Designing a minibinder against a bacterial HTH hxlR-type domain-containing protein

Our target is a bacterial HTH hxlR-type domain-containing protein, or possibly one domain of it: MSSKENAAVSQLLALLEARYALRVLWALRDGHAQTFRLLQDSVGNITPNTLNTRIKEMREAGIVSHGGEGYSLTPTGQDLLRRLSDLQAFAVKWQLNQVKKTVPAPLEPAAPPPPEAPPAPR

We start from this 83-residue minibinder: SPFLSPDESIESFSEAFIPIARGWRRQVYGPEEAEPVDQADEAKEEREEGNEPLNRAFQRAVDAGLGDNEDLFEQLEEEAAAQ

Backbone model:
């Protein structure tokens, strides 16, 4: 993968990994412009400074715009959300199929968990 | 669970996304270059959530119907930074 492709993927992942970023996108899914207050209520448990920062990041990325009726997804933002929603739907279906195929956990003692198990998300 | 609401499903998906993004960055750039970026991003988010005076000022503006006044938010940010 080229250096430019790595940077593009890294920038997209950085945008989406930010705390509350995907919830803000989801709150705008209906296509209606939303005031800051409506977004804050829809996302839930978000401080206004954090919400403002997420919005600025998404506007700079061309994902969100601000018009006279509030915040909405740009056409690029709508496309991104659709692709993420498809990925989420795939993951749910894939997980359900794994549960149907999975046998119960063995009754034998398991090996100790590896010491490098990923820490809980920040 | 296939019975999670859409909001609960997106939150669960969001929490899984962070380790994937960090893993990608470490694979592509190596841990020595990626780790300071991850730490700076975490610190930025902590400061955003923990800036109580600014959050109270923003919330008062939102409660007063001024939440979409971007000039006001910029002014409040500048005043907080001058503290």
């Amino acid at each position: 993968m080229s250096s430019k492709e790595n940077a593009a993927v890294s920038q997209l992942l950085a945008l989406l990994e930010a705390r509350y970023a995907l919830r803000v996108l989801w709150a705008l899914r209906d296509g209606h412009a939303q005031t800051f207050r409506l977004l804050q209520d829809s996302v839930g448990n978000i401080t206004p400074n954090t919400l403002n920062t997420r919005i600025k990041e998404m506007r700079e990325a061309g994902i969100v715009s601000h018009g006279g009726e509030g915040y909405s997804l740009t056409p690029t933002g709508q496309d991104l959300l659709r692709r993420l929603s498809d990925l989420q739907a795939f993951a749910v279906k894939w997980q359900l199929n794994q549960v149907k195929k999975t046998v119960p956990a063995p009754l034998e003692p398991a090996a100790p968990p590896p010491p490098e198990a990923p820490p809980a998300p920040r | 669970s296939p019975f999670l609401s859409p909001d609960e499903s997106i939150e669960s998906f969001s929490e899984a996304f962070i380790p994937i993004a960090r893993g990608w960055r470490r694979q592509v750039y190596g841990p020595e270059e990626a780790e300071p970026v991850d730490q700076a991003d975490e610190a930025k988010e902590e400061r955003e959530e923990g800036n109580e005076p600014l959050n109270r000022a923003f919330q008062r503006a939102v409660d007063a119907g001024l939440g979409d006044n971007e000039d006001l938010f910029e002014q409040l940010e500048e005043e907080a930074a001058a503290q």

Every structure and outcome here is computed, and none is measured.

Let's walk around the site. The binder's first helix lies along the target's Leu13, Leu16, Leu22 and Trp26. Its second faces the target's charged Glu17, Arg19, Arg54 and Glu57, and its third and fourth cover the target's Phe36, Pro48, Asn49 and Asn52. Each design is compared with the best so far, the template, which at first is our starting sequence.

With Ile10Phe/Lys44Glu, predicted affinity for the target decreases. In helix 1, the phenylalanine keeps isoleucine's contacts with the target's Leu22 and Trp26 and also reaches Leu81. In helix 2, lysine's salt bridge to the target's Glu57 goes, and the glutamate finds no lasting partner. Either mutation could be responsible, and we keep neither.

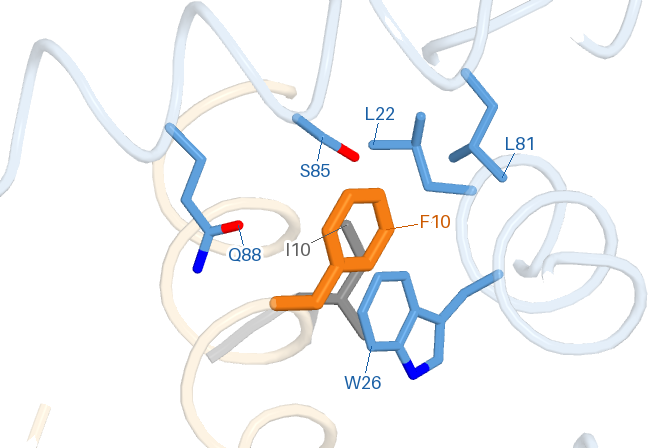
Ile10Phe near the target's Leu22, Trp26 and Leu81, with the old side chain gray, the new one orange and target residues blue. Each close-up shows one of several predicted models, with close polar atoms joined by dashes; the text counts only contacts that most of the models share.

Following Arg25His/Glu48Tyr, the complex shows greatly impaired binding in the prediction. The template's Arg25 pairs with the target's Glu17, and its Glu48 with the target's Arg54. Losing those salt bridges may matter, but this design cannot be placed reliably, so we have no new contacts to inspect.

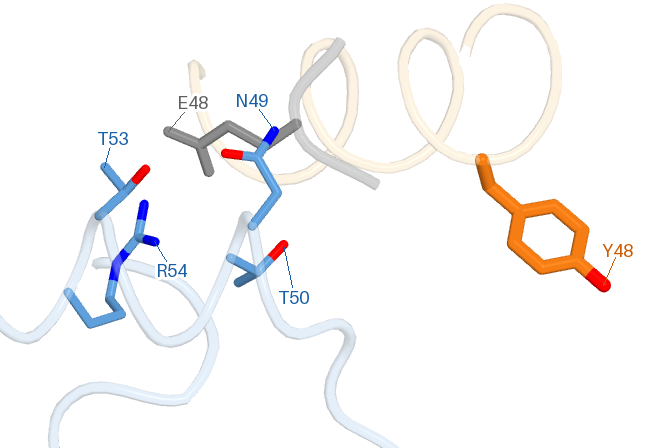
Glu48Tyr laid onto the template's pose, beside the target's Asn49, Thr50, Thr53 and Arg54.

Phe58Ile/Asp63Asn, both in helix 3, has essentially no computed effect on binding. Isoleucine sits against the target's Pro48 and Asn49, as phenylalanine does, and adds Phe36. Asparagine only grazes the target's Arg37, where aspartate makes a salt bridge. Neither the ring nor the bridge looks essential, and the template stays.

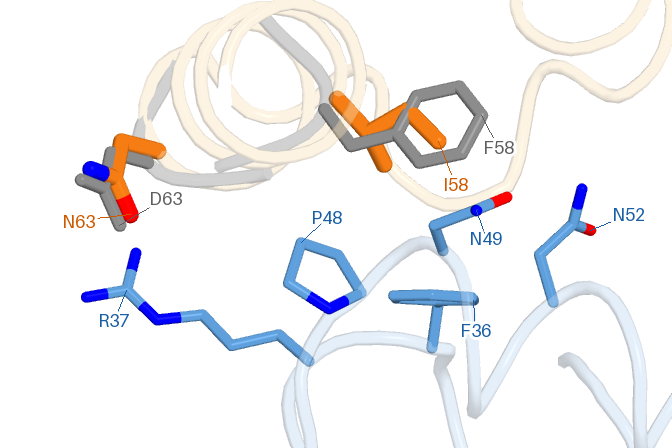
Phe58Ile/Asp63Asn with the target's Phe36, Arg37, Pro48 and Asn49.

For the binder carrying Glu49Tyr, predicted association is strongly disfavored relative to the template. This helix 2 glutamate lies against the target's Arg19 and pairs with its charge. Tyrosine instead hydrogen-bonds to the target's Tyr20 and touches Thr47. The new contacts apparently cannot replace the old, even though the binder's Glu45 picks up a salt bridge to that arginine.

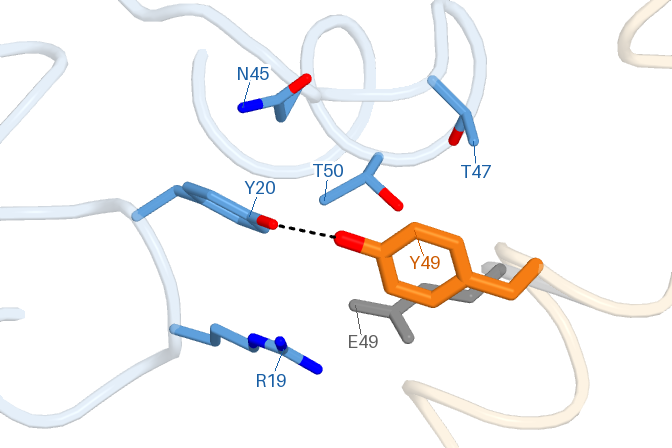
Glu49Tyr among the target's Arg19, Tyr20, Thr47 and Thr50.

Owing to Glu77Thr, the modelled complex weakens. From helix 4, glutamate hydrogen-bonds to the target's Asn52 and forms a salt bridge with Lys56. Threonine holds neither, presumably because it is short and uncharged. The binder's Glu74 takes over the pairing with that lysine, which seems not to be enough.

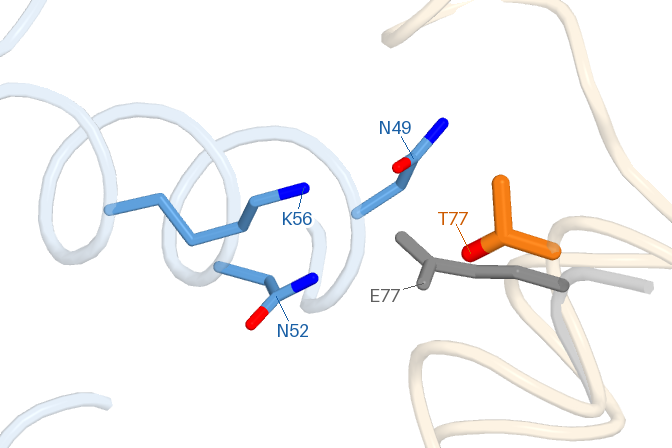
Glu77Thr facing the target's Asn49, Asn52 and Lys56.

With Ser9Glu/Phe17Arg, affinity is expected to fall sharply. In the template, Ser9 makes a backbone hydrogen bond to the target's Gln88, while Phe17 rests on the target's Leu13, Leu16 and Glu17. The design has no trustworthy bound arrangement. Burying arginine's charge among leucines is a plausible cause, though we cannot separate the mutations.

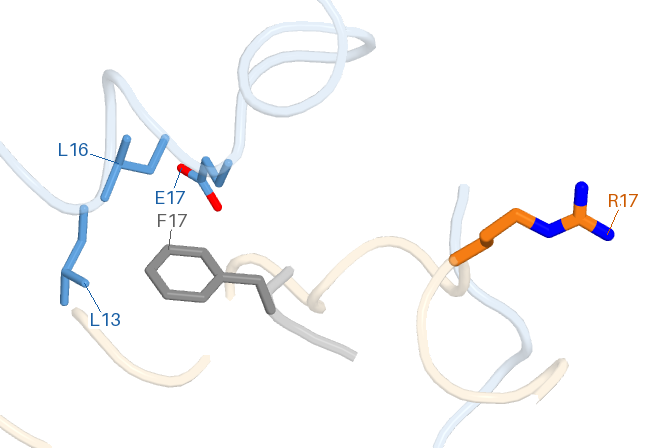
Phe17Arg laid onto the template's pose, with the target's Leu13, Leu16 and Glu17.

Following Leu54Asn, predicted binding is severely impaired. Leucine in helix 3 leans on the target's Asn49, and with asparagine there the binder's position becomes uncertain. That modest contact hardly explains so large a loss. Perhaps leucine also steadies the binder's own fold, since asparagine is polar and a poorer helix former.

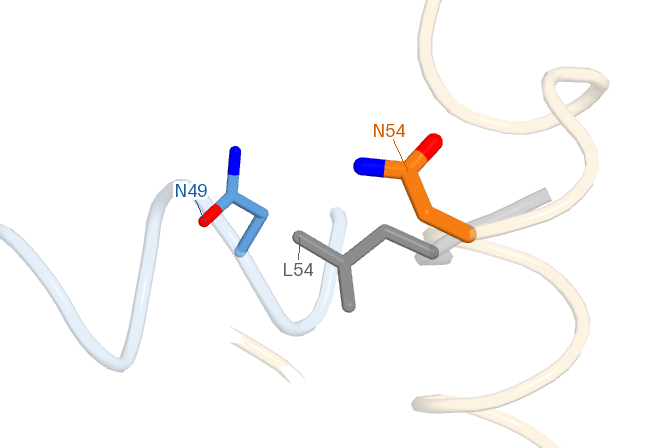
Leu54Asn next to the target's Asn49.

Phe17Ile comes out neutral for modelled binding. Isoleucine stays against the target's Leu16 and Glu17, although it no longer reaches Leu13. A smaller hydrophobic side chain thus seems adequate here. Our template is still the starting sequence.

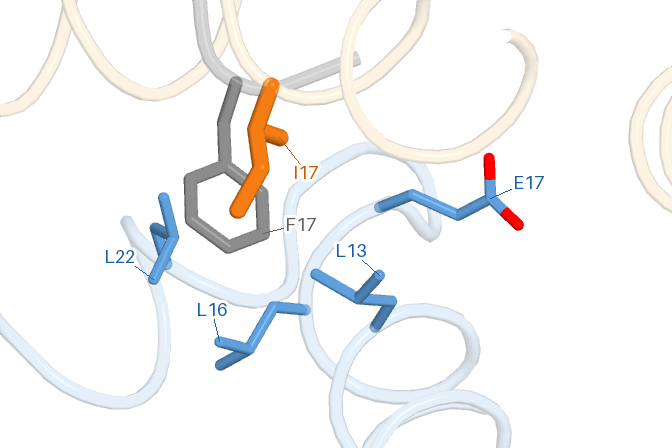
Phe17Ile with the target's Leu13, Leu16, Glu17 and Leu22.

For the binder carrying Glu48Leu/Phe58Met, computed association is favored over the template. Leucine gives up glutamate's salt bridge to the target's Arg54, but also removes a negative charge from beside Glu57. It keeps the backbone hydrogen bond to the target's Asn49 and lies against Thr50 as well as Thr53. The flexible methionine retains the target's Pro48 and Asn49 and extends to Asn52. Closer packing and less repulsion may both contribute, and neither mutation can take the credit alone. This design becomes the template.

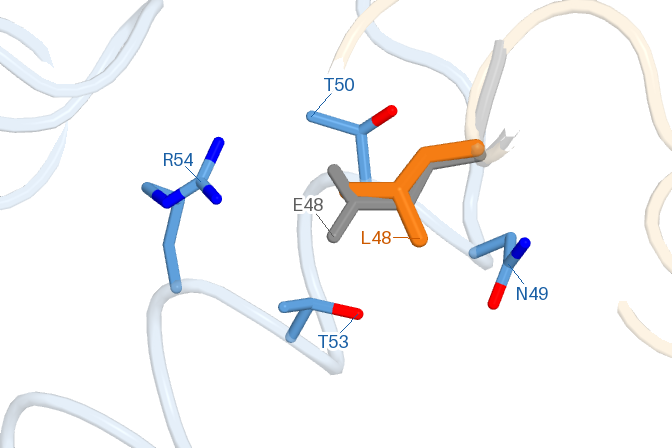
Glu48Leu with the target's Asn49, Thr50, Thr53 and Arg54.

Owing to Asp41Ile, the complex is predicted to strengthen. Aspartate in helix 2 puts a negative charge close to the target's Glu17, whereas isoleucine nestles against that residue. The likely benefit is relief of repulsion, perhaps helped by nonpolar contact with the glutamate's carbon chain. We carry this mutation forward too.

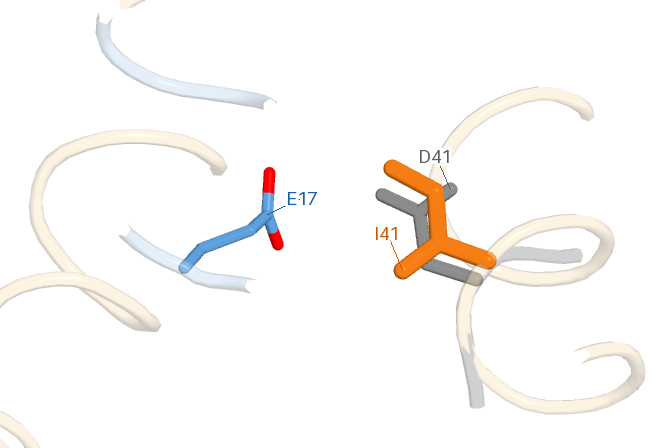
Asp41Ile beside the target's Glu17.

With Phe73Leu, expected affinity stays put. From helix 4, leucine meets the target's Phe36 and Asn52 just as phenylalanine does, which suggests that this patch needs no aromatic partner. The template keeps its phenylalanine.

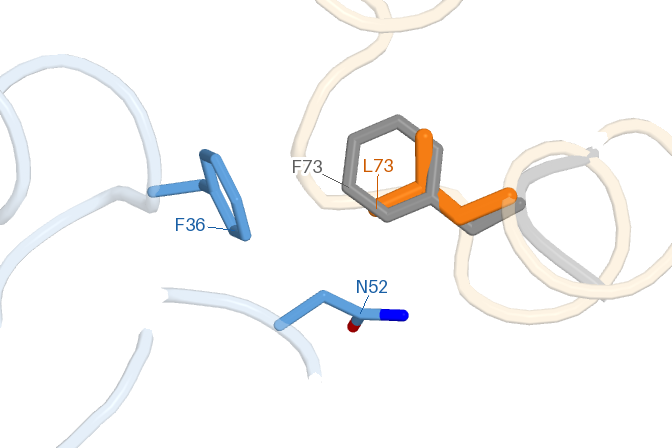
Phe73Leu against the target's Phe36 and Asn52.

Following Lys44Ala, the modelled complex shows about the same binding. Lysine forms a salt bridge with the target's Glu57 but also sits near the positive Arg54. Alanine has no persistent contact, so the lost attraction and the lost repulsion may cancel.

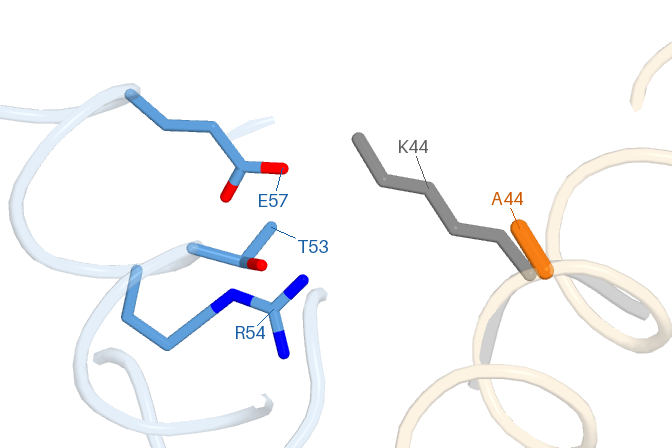
Lys44Ala opposite the target's Thr53, Arg54 and Glu57.

Pro6Glu has no appreciable effect on predicted binding. In the current template, this proline at the start of helix 1 only brushes the target's Trp26, and glutamate settles on nothing in the target. The position appears peripheral.

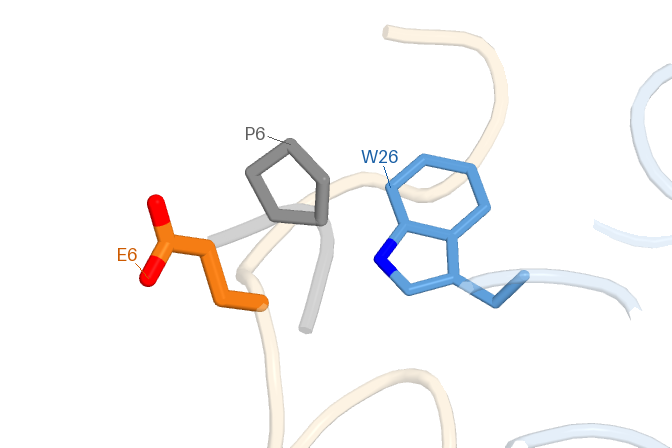
Pro6Glu near the target's Trp26.

For the binder carrying Pro6Glu/Glu45Asp, computed association is on par with the template. Glu6 again lacks a partner. In helix 2, aspartate does what glutamate does, resting on the target's Arg19, hydrogen-bonding to its backbone and pairing with Arg54. Either acid seems long enough.

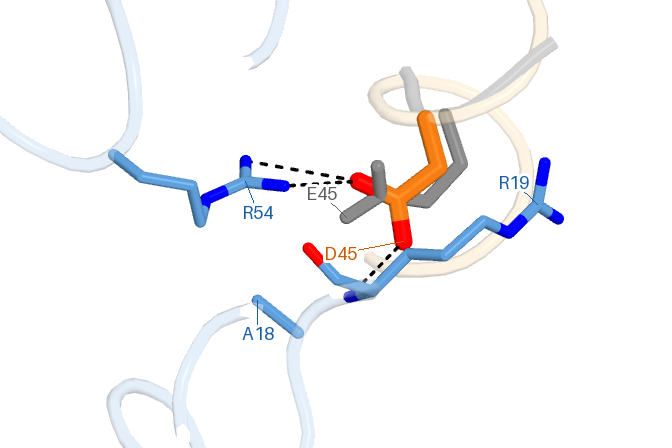
Glu45Asp with the target's Ala18, Arg19 and Arg54.

After Val28Ile, the complex is expected to hold as before. Both side chains touch the target's Asn6 from the far end of helix 1, and the extra carbon finds no new partner.

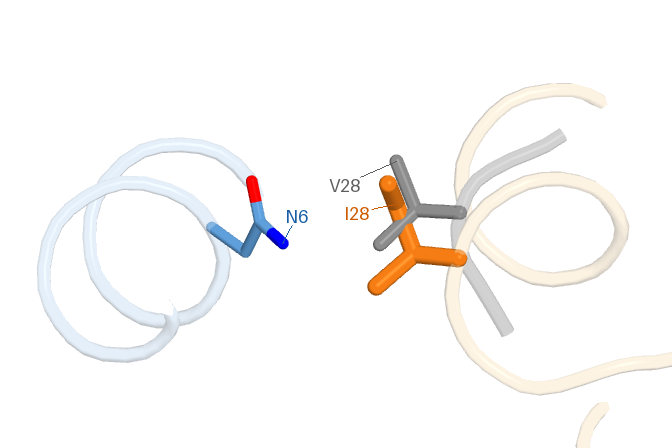
Val28Ile beside the target's Asn6.

With Lys44Arg, predicted affinity stays about where it is. Arginine preserves the salt bridge to the target's Glu57 without lysine's close approach to Arg54. Together with the alanine result, this suggests that a positive charge here adds little overall.

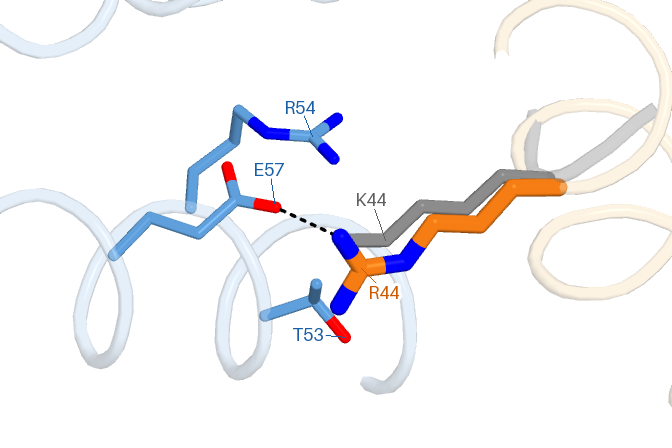
Lys44Arg facing the target's Thr53, Arg54 and Glu57.

The best design overall therefore carries Asp41Ile/Glu48Leu/Phe58Met. It has a confidently modelled interface and is predicted to bind far better than the start. Here is its sequence: SPFLSPDESIESFSEAFIPIARGWRRQVYGPEEAEPVDQAIEAKEERLEGNEPLNRAMQRAVDAGLGDNEDLFEQLEEEAAAQ

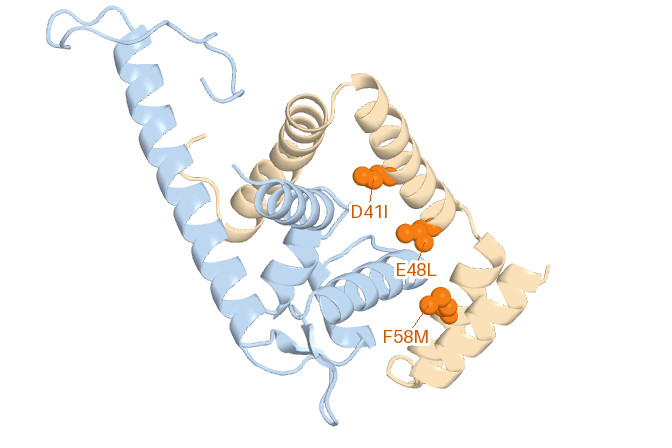
The whole final complex, with the target pale blue, the binder pale orange and the side chains of Asp41Ile/Glu48Leu/Phe58Met as orange spheres.

So what does this target want? The predictions favor a hydrophobic face on the binder's first helix, where Ile10, Phe13, Phe17 and Trp24 cover the target's leucines, and isoleucine also serves at 17. Further along the binder, they favor leucine at 54, phenylalanine or leucine at 73, and Leu48 together with Met58. Facing the target's Glu17, they prefer isoleucine to aspartate at binder position 41, with the binder's Arg25 supplying the opposite charge.

The favored designs also keep acids where the target offers positive charges or hydrogen bonds: either acid at binder position 45, and glutamate at 49 and 77. The binder's Asn55 and Glu70 add polar contacts, although no mutation tests them, while positions 6, 28 and 44 allow some latitude.

The predictions argue against tyrosine at binder position 49, asparagine at 54 and threonine at 77. They also disfavor Ile10Phe/Lys44Glu, Arg25His/Glu48Tyr and Ser9Glu/Phe17Arg, each judged only as a pair. Broadly, they favor keeping the hydrophobic contacts nonpolar and the binder's acids away from the target's Glu17 and Glu57.